# Designing an antibody Fv against a C-type lectin domain-containing protein

The target is a C-type lectin domain-containing protein from Percomorphaceae: MYFTSTMYKVLCVVDAGWRNDDCSKRRPFSCFHNGLVLVKENKTWEEAMERCRQQHRDLVSVTSESVLLETLRTSRWAQAARVWTGLRFLAGGWLWVSGETVSYQAWSPGETPQCPAWIRRCGALSLEGRRWESWDCADTLNFVCNIE

The starting Fv, with VH and VL each numbered sequentially: VH: EVQLQESGPSLVKPSQTLSLTCSVTGDSITLGYWSWIRKFPGNKLEYMGYIDLFGDALYHPSLKSRISITRDTSKNQYYLQLNSVTTEDTATYYCASGSGSVWGAGTTVTVSS VL: DIVLTQSPATLSVTPGDSVSLSCRASQSVSIALHWYQQKSHESPRLLIKYASTLASGIPSRFSGSGSGTDFTLSINSVETEDFGMYFCQQSRLRLKTFGGGTKLEIK

Co-folded model of the target and the binder:
């Protein structure tokens, strides 16, 4: 799994439920890397955002290629082909619900991010395509949260 | 221009292993995912599985005990192995891009004694 | 497992007719529903992606509609080259499935 060089690192349970050094102070979790967790519940975008905020931070902000790859790794056990991210179209632009700037771009070929379809105002990550897709916010998907 | 081409035997005996190769040109197989699909007599299509950009495969549950999909990135090829075949595995086998936009020409495999 | 049920199984028409083919999913697939055409002795050809988006190079007489569980492929003024098999396929789940197909044949 993954570990950092400090004692503050999040411990990871690799498939078999094993515990890392110092796991006695922390309960094993799903495979978390760079502070991400997959929630295998099917929720609308709004419900997913609220679910993340109740137990974690926000829906994931995919702000770099490295975060994109870690989101894909975190989501390998999802049964759906897409997961919710924190990407939302509001006030004429795409934004991360966390408040981070949308400067890194990873839209799927054929997406028109300046003019998303009226019904598709939320951003999902296509796991098989490795790219963002505009999606109907009312659809129910698994989702990825940032962890504190 | 992406092109896919299946190759392998057209006749396999029952209980043996069916092995097929898909050769991909015009794109790297490490940049997407790649599927195997078969068409039975009677025009029924079955999605057999795929190999993803990480080299991991996903299989149809009915085939899980018998199927393997692998790749060789240096040859830009990916492979299908189907073990313990029966006459019910007689079909035309296709390789296809994950989006379904590009398909091979298909190869007909007959399983008989 | 998401089951896709296509109807009718066979549709006999005269060139120039307009037709609609149905695909019903056992559970919602949102807009992750795609349509393929397969003519005799050819590989499947993607027609419509994401319920309603025409694939590259597909004539505008083809159109798709629907979301959730009920989807329709429409062909406005069928041409002789359109006869063959039509399949729907869902990509809501990683494990994809095809419908049983509709055969479009000349009357």
């Amino acid at each position: 799994m993954y570990f950092t060089s400090t004692m503050y690192k999040v411990l990871c349970v690799v498939d078999a439920g094993w515990r890392n050094d110092d796991c006695s102070k922390r309960r094993p979790f799903s495979c978390f890397h760079n502070g991400l967790v997959l929630v295998k519940e099917n929720k609308t975008w709004e419900e997913a955002m609220e679910r993340c905020r109740q137990q974690h931070r926000d829906l994931v902000s995919v702000t770099s290629e490295s975060v994109l790859l870690e989101t894909l790794r975190t989501s390998r056990w999802a049964q759906a082909a897409r997961v919710w991210t924190g990407l939302r179209f509001l006030a004429g632009g795409w934004l991360w619900v966390s408040g981070e700037t949308v400067s890194y771009q990873a839209w799927s070929p054929g997406e028109t991010p300046q003019c998303p379809a009226w019904i598709r105002r939320c951003g999902a990550l296509s796991l098989e395509g490795r790219r963002w897709e505009s999606w109907d916010c009312a659809d129910t998907l698994n989702f990825v949260c940032n962890i504190e | 221009e992406v092109q896919l081409q299946e190759s392998g035997p057209s006749l396999v005996k029952p209980s043996q292993t069916l092995s097929l190769t898909c050769s991909v040109t015009g794109d790297s197989i490490t940049l997407g995912y790649w599927s195997w699909i078969r068409k039975f007599p009677g025009n029924k299509l079955e999605y057999m599985g795929y190999i993803d950009l990480f080299g991991d495969a996903l299989y149809h549950p009915s085939l899980k005990s018998r199927i393997s999909i692998t790749r060789d990135t240096s040859k830009n090829q990916y492979y299908l192995q189907l073990n313990s075949v029966t006459t019910e595995d007689t079909a035309t086998y296709y390789c296809a891009s994950g989006s379904g936009s590009v398909w091979g020409a298909g190869t007909t495999v007959t399983v008989s004694s | 497992d998401i089951v896709l049920t296509q109807s009718p199984a066979t549709l006999s028409v005269t060139p120039g007719d307009s037709v609609s083919l149905s695909c019903r999913a056992s559970q919602s697939v949102s807009i992750a529903l795609h349509w393929y055409q397969q003519k005799s002795h050819e590989s499947p050809r993607l027609l419509i992606k994401y319920a309603s988006t025409l694939a590259s190079g597909i004539p505008s007489r083809f159109s798709g509609s629907g979301s959730g569980t009920d989807f329709t492929l429409s062909i406005n003024s069928v041409e002789t080259e359109d006869f063959g098999m039509y399949f729907c396929q869902q990509s809501r789940l990683r494990l994809k499935t095809f419908g049983g197909g509709t055969k479009l044949e000349i009357k």

All structures and binding outcomes described here are computed predictions, not measurements.

## Round 1: VL L93Y

VL L93, in CDR-L3, only grazes target Q79, A80 and A81. Replacing it with tyrosine is predicted to be severely damaging, and the starting design remains the running best. The model cannot place the variant with confidence, so it is only a guess that the ring is too bulky here.

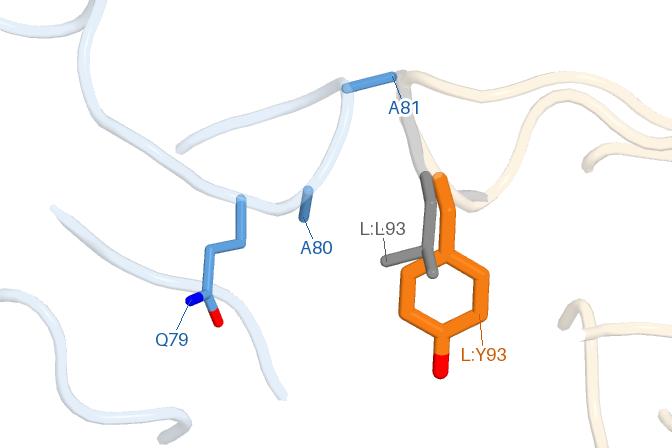
VL L93Y, with the old side chain in gray, the new one in orange, and target Q79, A80 and A81 in blue. Dashes in these pictures mark polar contacts in a single prediction; the description keeps to bonds found in a majority of the models.

## Round 2: VH Y33I

VH Y33, in CDR-H1, rests against target E128. Isoleucine is predicted to be tolerated, but brings no gain and is not kept. It still meets E128, while a hydrogen bond from VL S30 to target D139 disappears. An aromatic ring seems unnecessary for maintaining the E128 contact.

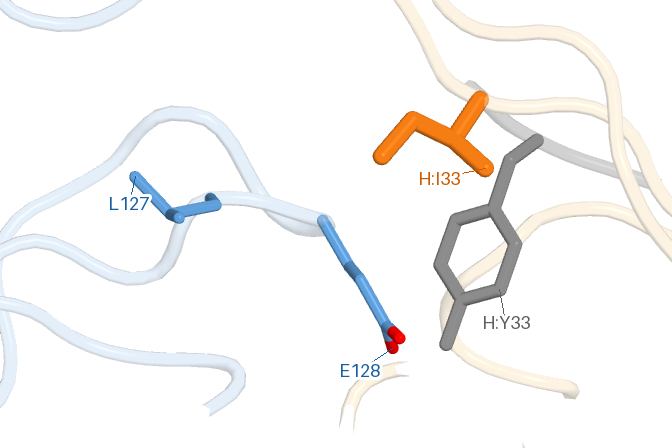
VH Y33I beside target L127 and E128.

## Round 3: VL R94T

VL R94, in CDR-L3, shares a main-chain hydrogen bond with target Q79. With threonine here, the design is less likely to bind, by the model, and is set aside.

Threonine preserves that bond, adds another to the Q79 backbone and lies against target A81, while VL A32 gains contact with target W135. These gains do not explain the decline, which may reflect the loss of arginine's reach or charge.

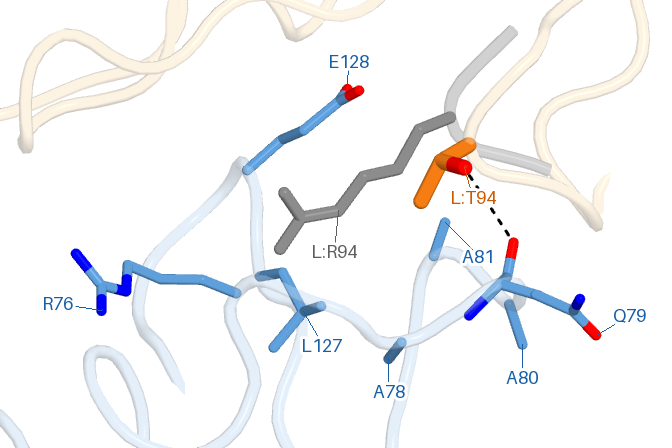
VL R94T with target R76, A78 to A81, L127 and E128.

## Round 4: VH D56V

Valine replaces VH D56, a CDR-H2 residue that forms a salt bridge with target R76. The substitution is predicted to be highly damaging, so aspartate stays. No reliable bound arrangement emerges. Valine cannot pair with a positive charge, which suggests that the salt bridge helps anchor the loop.

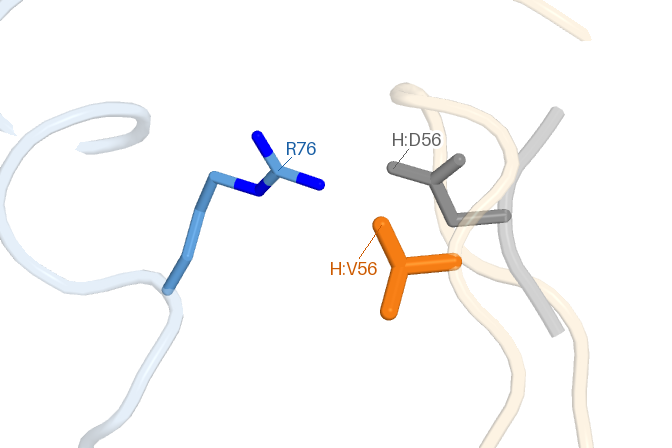
VH D56V beside target R76.

## Round 5: VL S30R

VL S30, in CDR-L1, hydrogen-bonds to target D139. By the model, arginine here makes binding far less likely, and the running best is unchanged. The complex is too uncertain for contacts to be read. Although arginine could in principle pair with D139, the site may have room only for a short side chain.

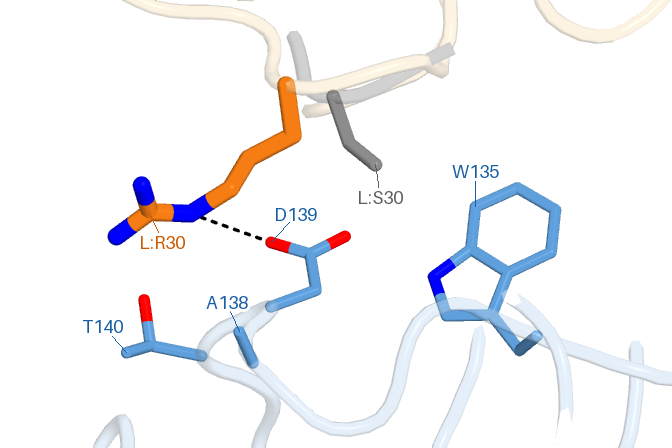
VL S30R near target W135, A138, D139 and T140.

## Round 6: VL A32P

VL A32, in CDR-L1, makes only glancing contact with target R82 and W135. Proline is predicted to be tolerated, without earning a place in the running best. Its ring fits against both residues, but VL I31 loses contact with target R120, and VL Y50 with W135. The gains and losses plausibly cancel.

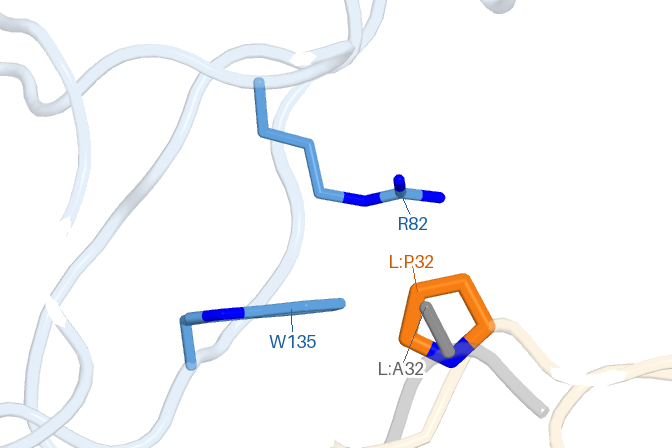
VL A32P with target R82 and W135.

## Round 7: VH L53V

VH L53, in CDR-H2, leans on target R130. Shortening it to valine leaves the design about as likely to bind, by the model, and leucine is retained. Valine still reaches R130, though the bond between VL S30 and target D139 is lost. Either aliphatic side chain appears adequate here.

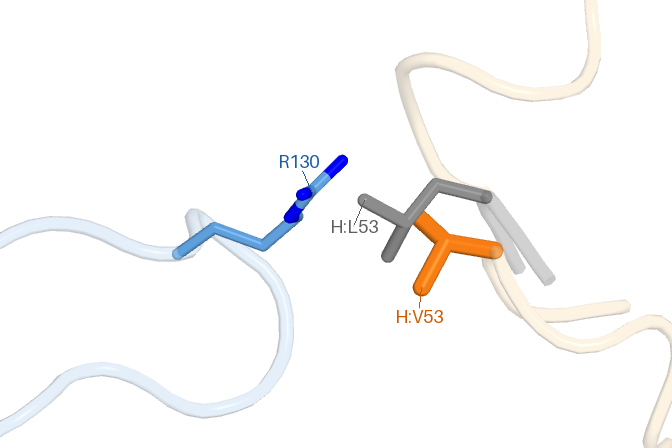
VH L53V beside target R130.

## Round 8: VL R92F

VL R92, in CDR-L3, forms a salt bridge with target D139, a hydrogen bond to the backbone of target T140 and a main-chain bond with target A81. Phenylalanine in its place is predicted to be advantageous, and this variant becomes the running best.

The main-chain bond survives, and the ring settles against target W135 and L141. W135 also gains contact with VL S30 and loses it with VL Y50. Covering this hydrophobic patch is probably worth more than arginine's polar interactions, for which water competes.

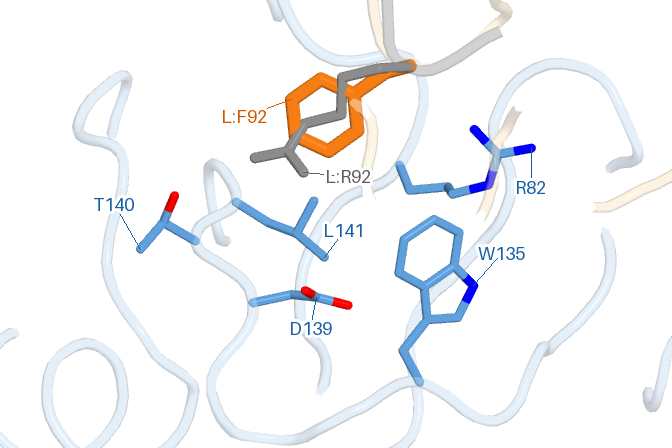
VL R92F among target R82, W135, D139, T140 and L141.

## Round 9: VH F54Y

VH F54, in CDR-H2, lies against target helix residues L72 and R73 and the nearby loop residue R76. Tyrosine is predicted to be tolerated but no better, so it is not carried forward. It keeps only the R76 contact, and VL Y50 stops packing against target E133. The added hydroxyl apparently finds no useful partner.

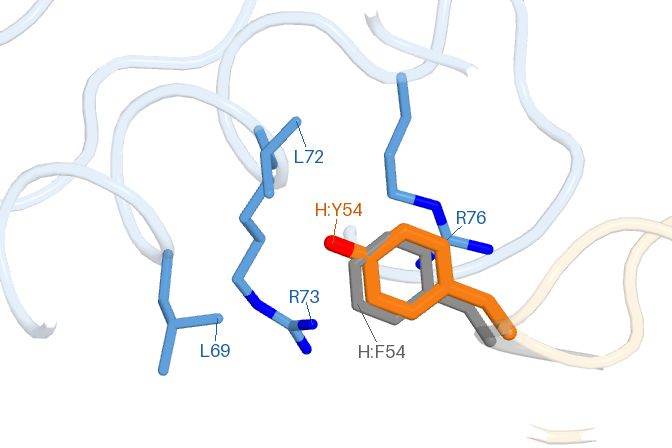
VH F54Y with target L69, L72, R73 and R76.

## Round 10: VH L31S + VH Y33W

Two CDR-H1 residues change together: VH L31, whose backbone hydrogen-bonds to target R130, becomes serine, and VH Y33, against target E128, becomes tryptophan. The result is more likely to bind, by the model, and both substitutions join the running best.

Serine only brushes R130, while tryptophan maintains the E128 contact. VH Y50 gains a hydrogen bond to E128, and VL Y50 loses its packing against target E133. A broader ring may fit better, or removing an exposed leucine may help, but neither substitution can be credited alone.

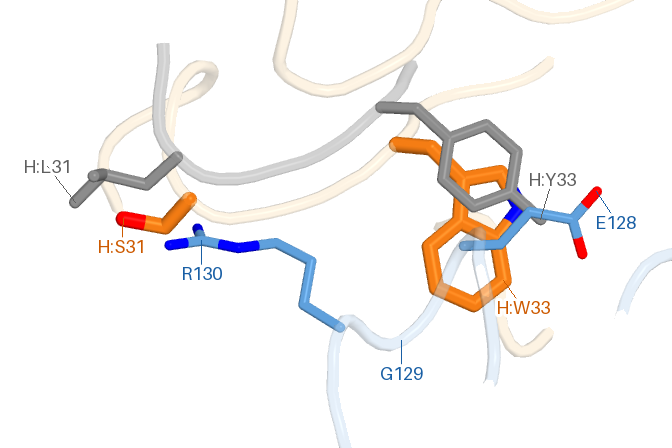
VH L31S + VH Y33W near target E128, G129 and R130.

## Round 11: VL F92S + VL R94Y

Serine replaces VL F92, which covers target W135 and L141 and bonds to the A81 backbone. Tyrosine replaces VL R94, which now hydrogen-bonds to the target backbone at R76, A78 and Q79 and lies along R76 and Q79 to A81.

The pair is predicted to be severely damaging and is discarded. The model finds no convincing placement for this Fv. Losing both hydrophobic cover and arginine's hydrogen-bond donors could unseat CDR-L3, though the effects cannot be separated.

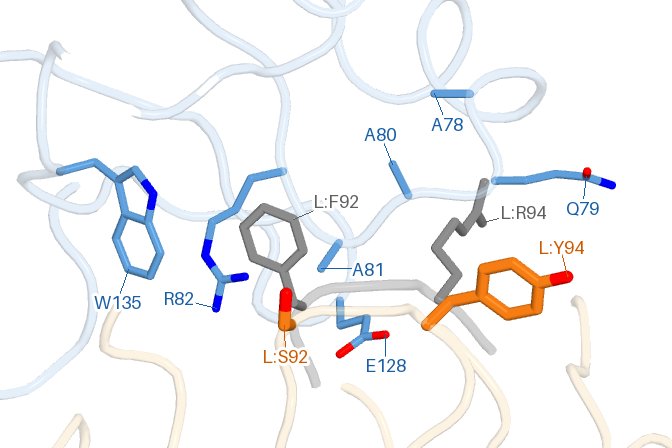
VL F92S + VL R94Y with target A78 to R82, E128 and W135.

## Round 12: VH S101P

VH S101, in CDR-H3, has no consistent contact with the target. Changing it to proline is predicted to be advantageous, and the substitution is carried forward.

Proline makes no lasting contact either. Elsewhere, VH W33 now reaches target L127, and VH Y50 loses its bond to target E128. The contacts offer no clear explanation, but proline restricts the backbone and may act indirectly by steadying the loop.

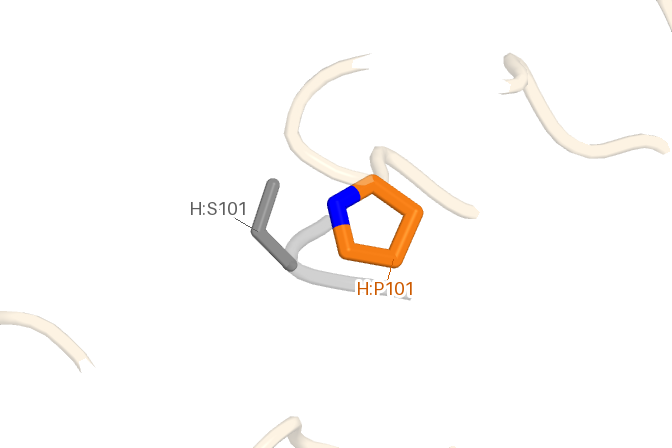
VH S101P, with no target residue close enough to be drawn.

## Round 13: VH F54V + VL F92I

Two rings give way to branched aliphatic side chains: VH F54, against target L72, R73 and R76, and VL F92, against target W135 and L141. By the model, this design is far less likely to bind, so both phenylalanines stay.

VH V54 merely skims target R130, and VL I92 retains only the main-chain bond to target A81. VL I31, A32 and Y50 meet W135 in place of VL S30, and VH S31 loses its backbone bond to R130, which is present in the running best. Lost aromatic packing is the likely cause, although each site's share is unknown.

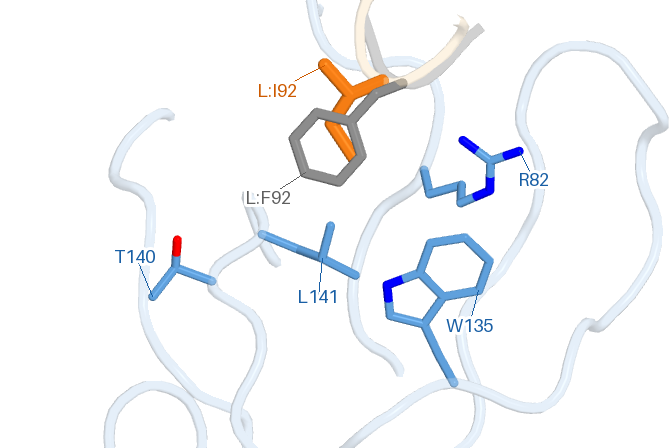
VL F92I with target R82, W135, T140 and L141.

## Round 14: VL F92V

VL F92, on target W135 and L141, now changes alone to valine. This is predicted to be damaging, and the running best stands.

Valine keeps the main-chain bond to target A81 but loses the packing. VL I31 and Y50 gain contact with W135, and VL S91 gains a hydrogen bond to target R82, evidently without compensating. Like isoleucine, valine seems too short to span the hydrophobic patch.

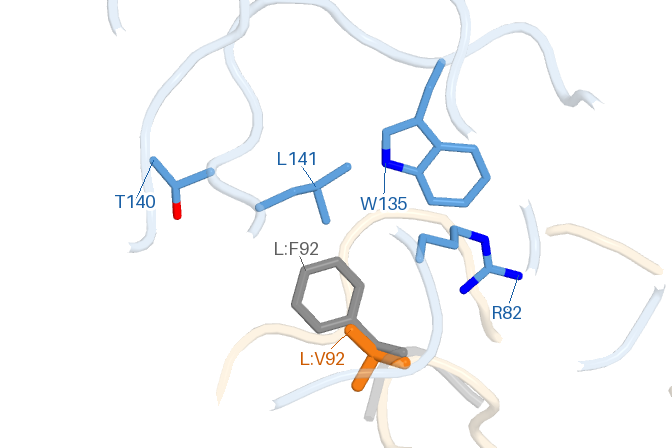
VL F92V with target R82, W135, T140 and L141.

## The resulting design

The overall best carries VH L31S + VH Y33W + VH S101P + VL R92F. Its interface is confidently predicted, and by the model it is far more likely to bind than the starting Fv.

Its sequence is: VH: EVQLQESGPSLVKPSQTLSLTCSVTGDSITSGWWSWIRKFPGNKLEYMGYIDLFGDALYHPSLKSRISITRDTSKNQYYLQLNSVTTEDTATYYCASGSGPVWGAGTTVTVSS VL: DIVLTQSPATLSVTPGDSVSLSCRASQSVSIALHWYQQKSHESPRLLIKYASTLASGIPSRFSGSGSGTDFTLSINSVETEDFGMYFCQQSFLRLKTFGGGTKLEIK

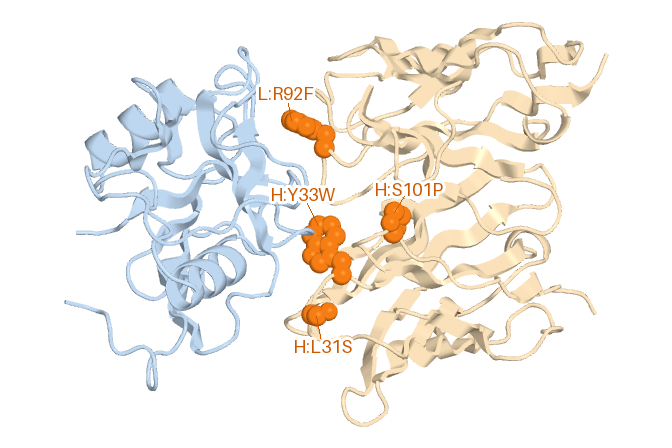
The whole final complex, with the target in pale blue, the binder in pale orange and the side chains that differ from the start as orange spheres.

## What this target wants from a binder

In VL, the predictions favor phenylalanine at position 92, covering target W135 and L141. They also favor keeping VL L93, VL R94 for its bonds to the target backbone, and the small, polar VL S30 beside target D139. Further modelled contacts, untested by substitution, join VL Y50 to target R82 and E133, VL S91 to R82, VL I31 to target R120 and VL K96 to target E128.

In VH, they favor an acidic residue at 56 opposite target R76 and probably an aromatic one at 54, while 53 accepts leucine or valine. VH S31 and W33 are favored as a pair, and VH P101 is favored despite having no steady target contact.

The predictions argue against small or branched residues at VL 92, arginine at VL 30, tyrosine at VL 93, threonine at VL 94 and valine at VH 56.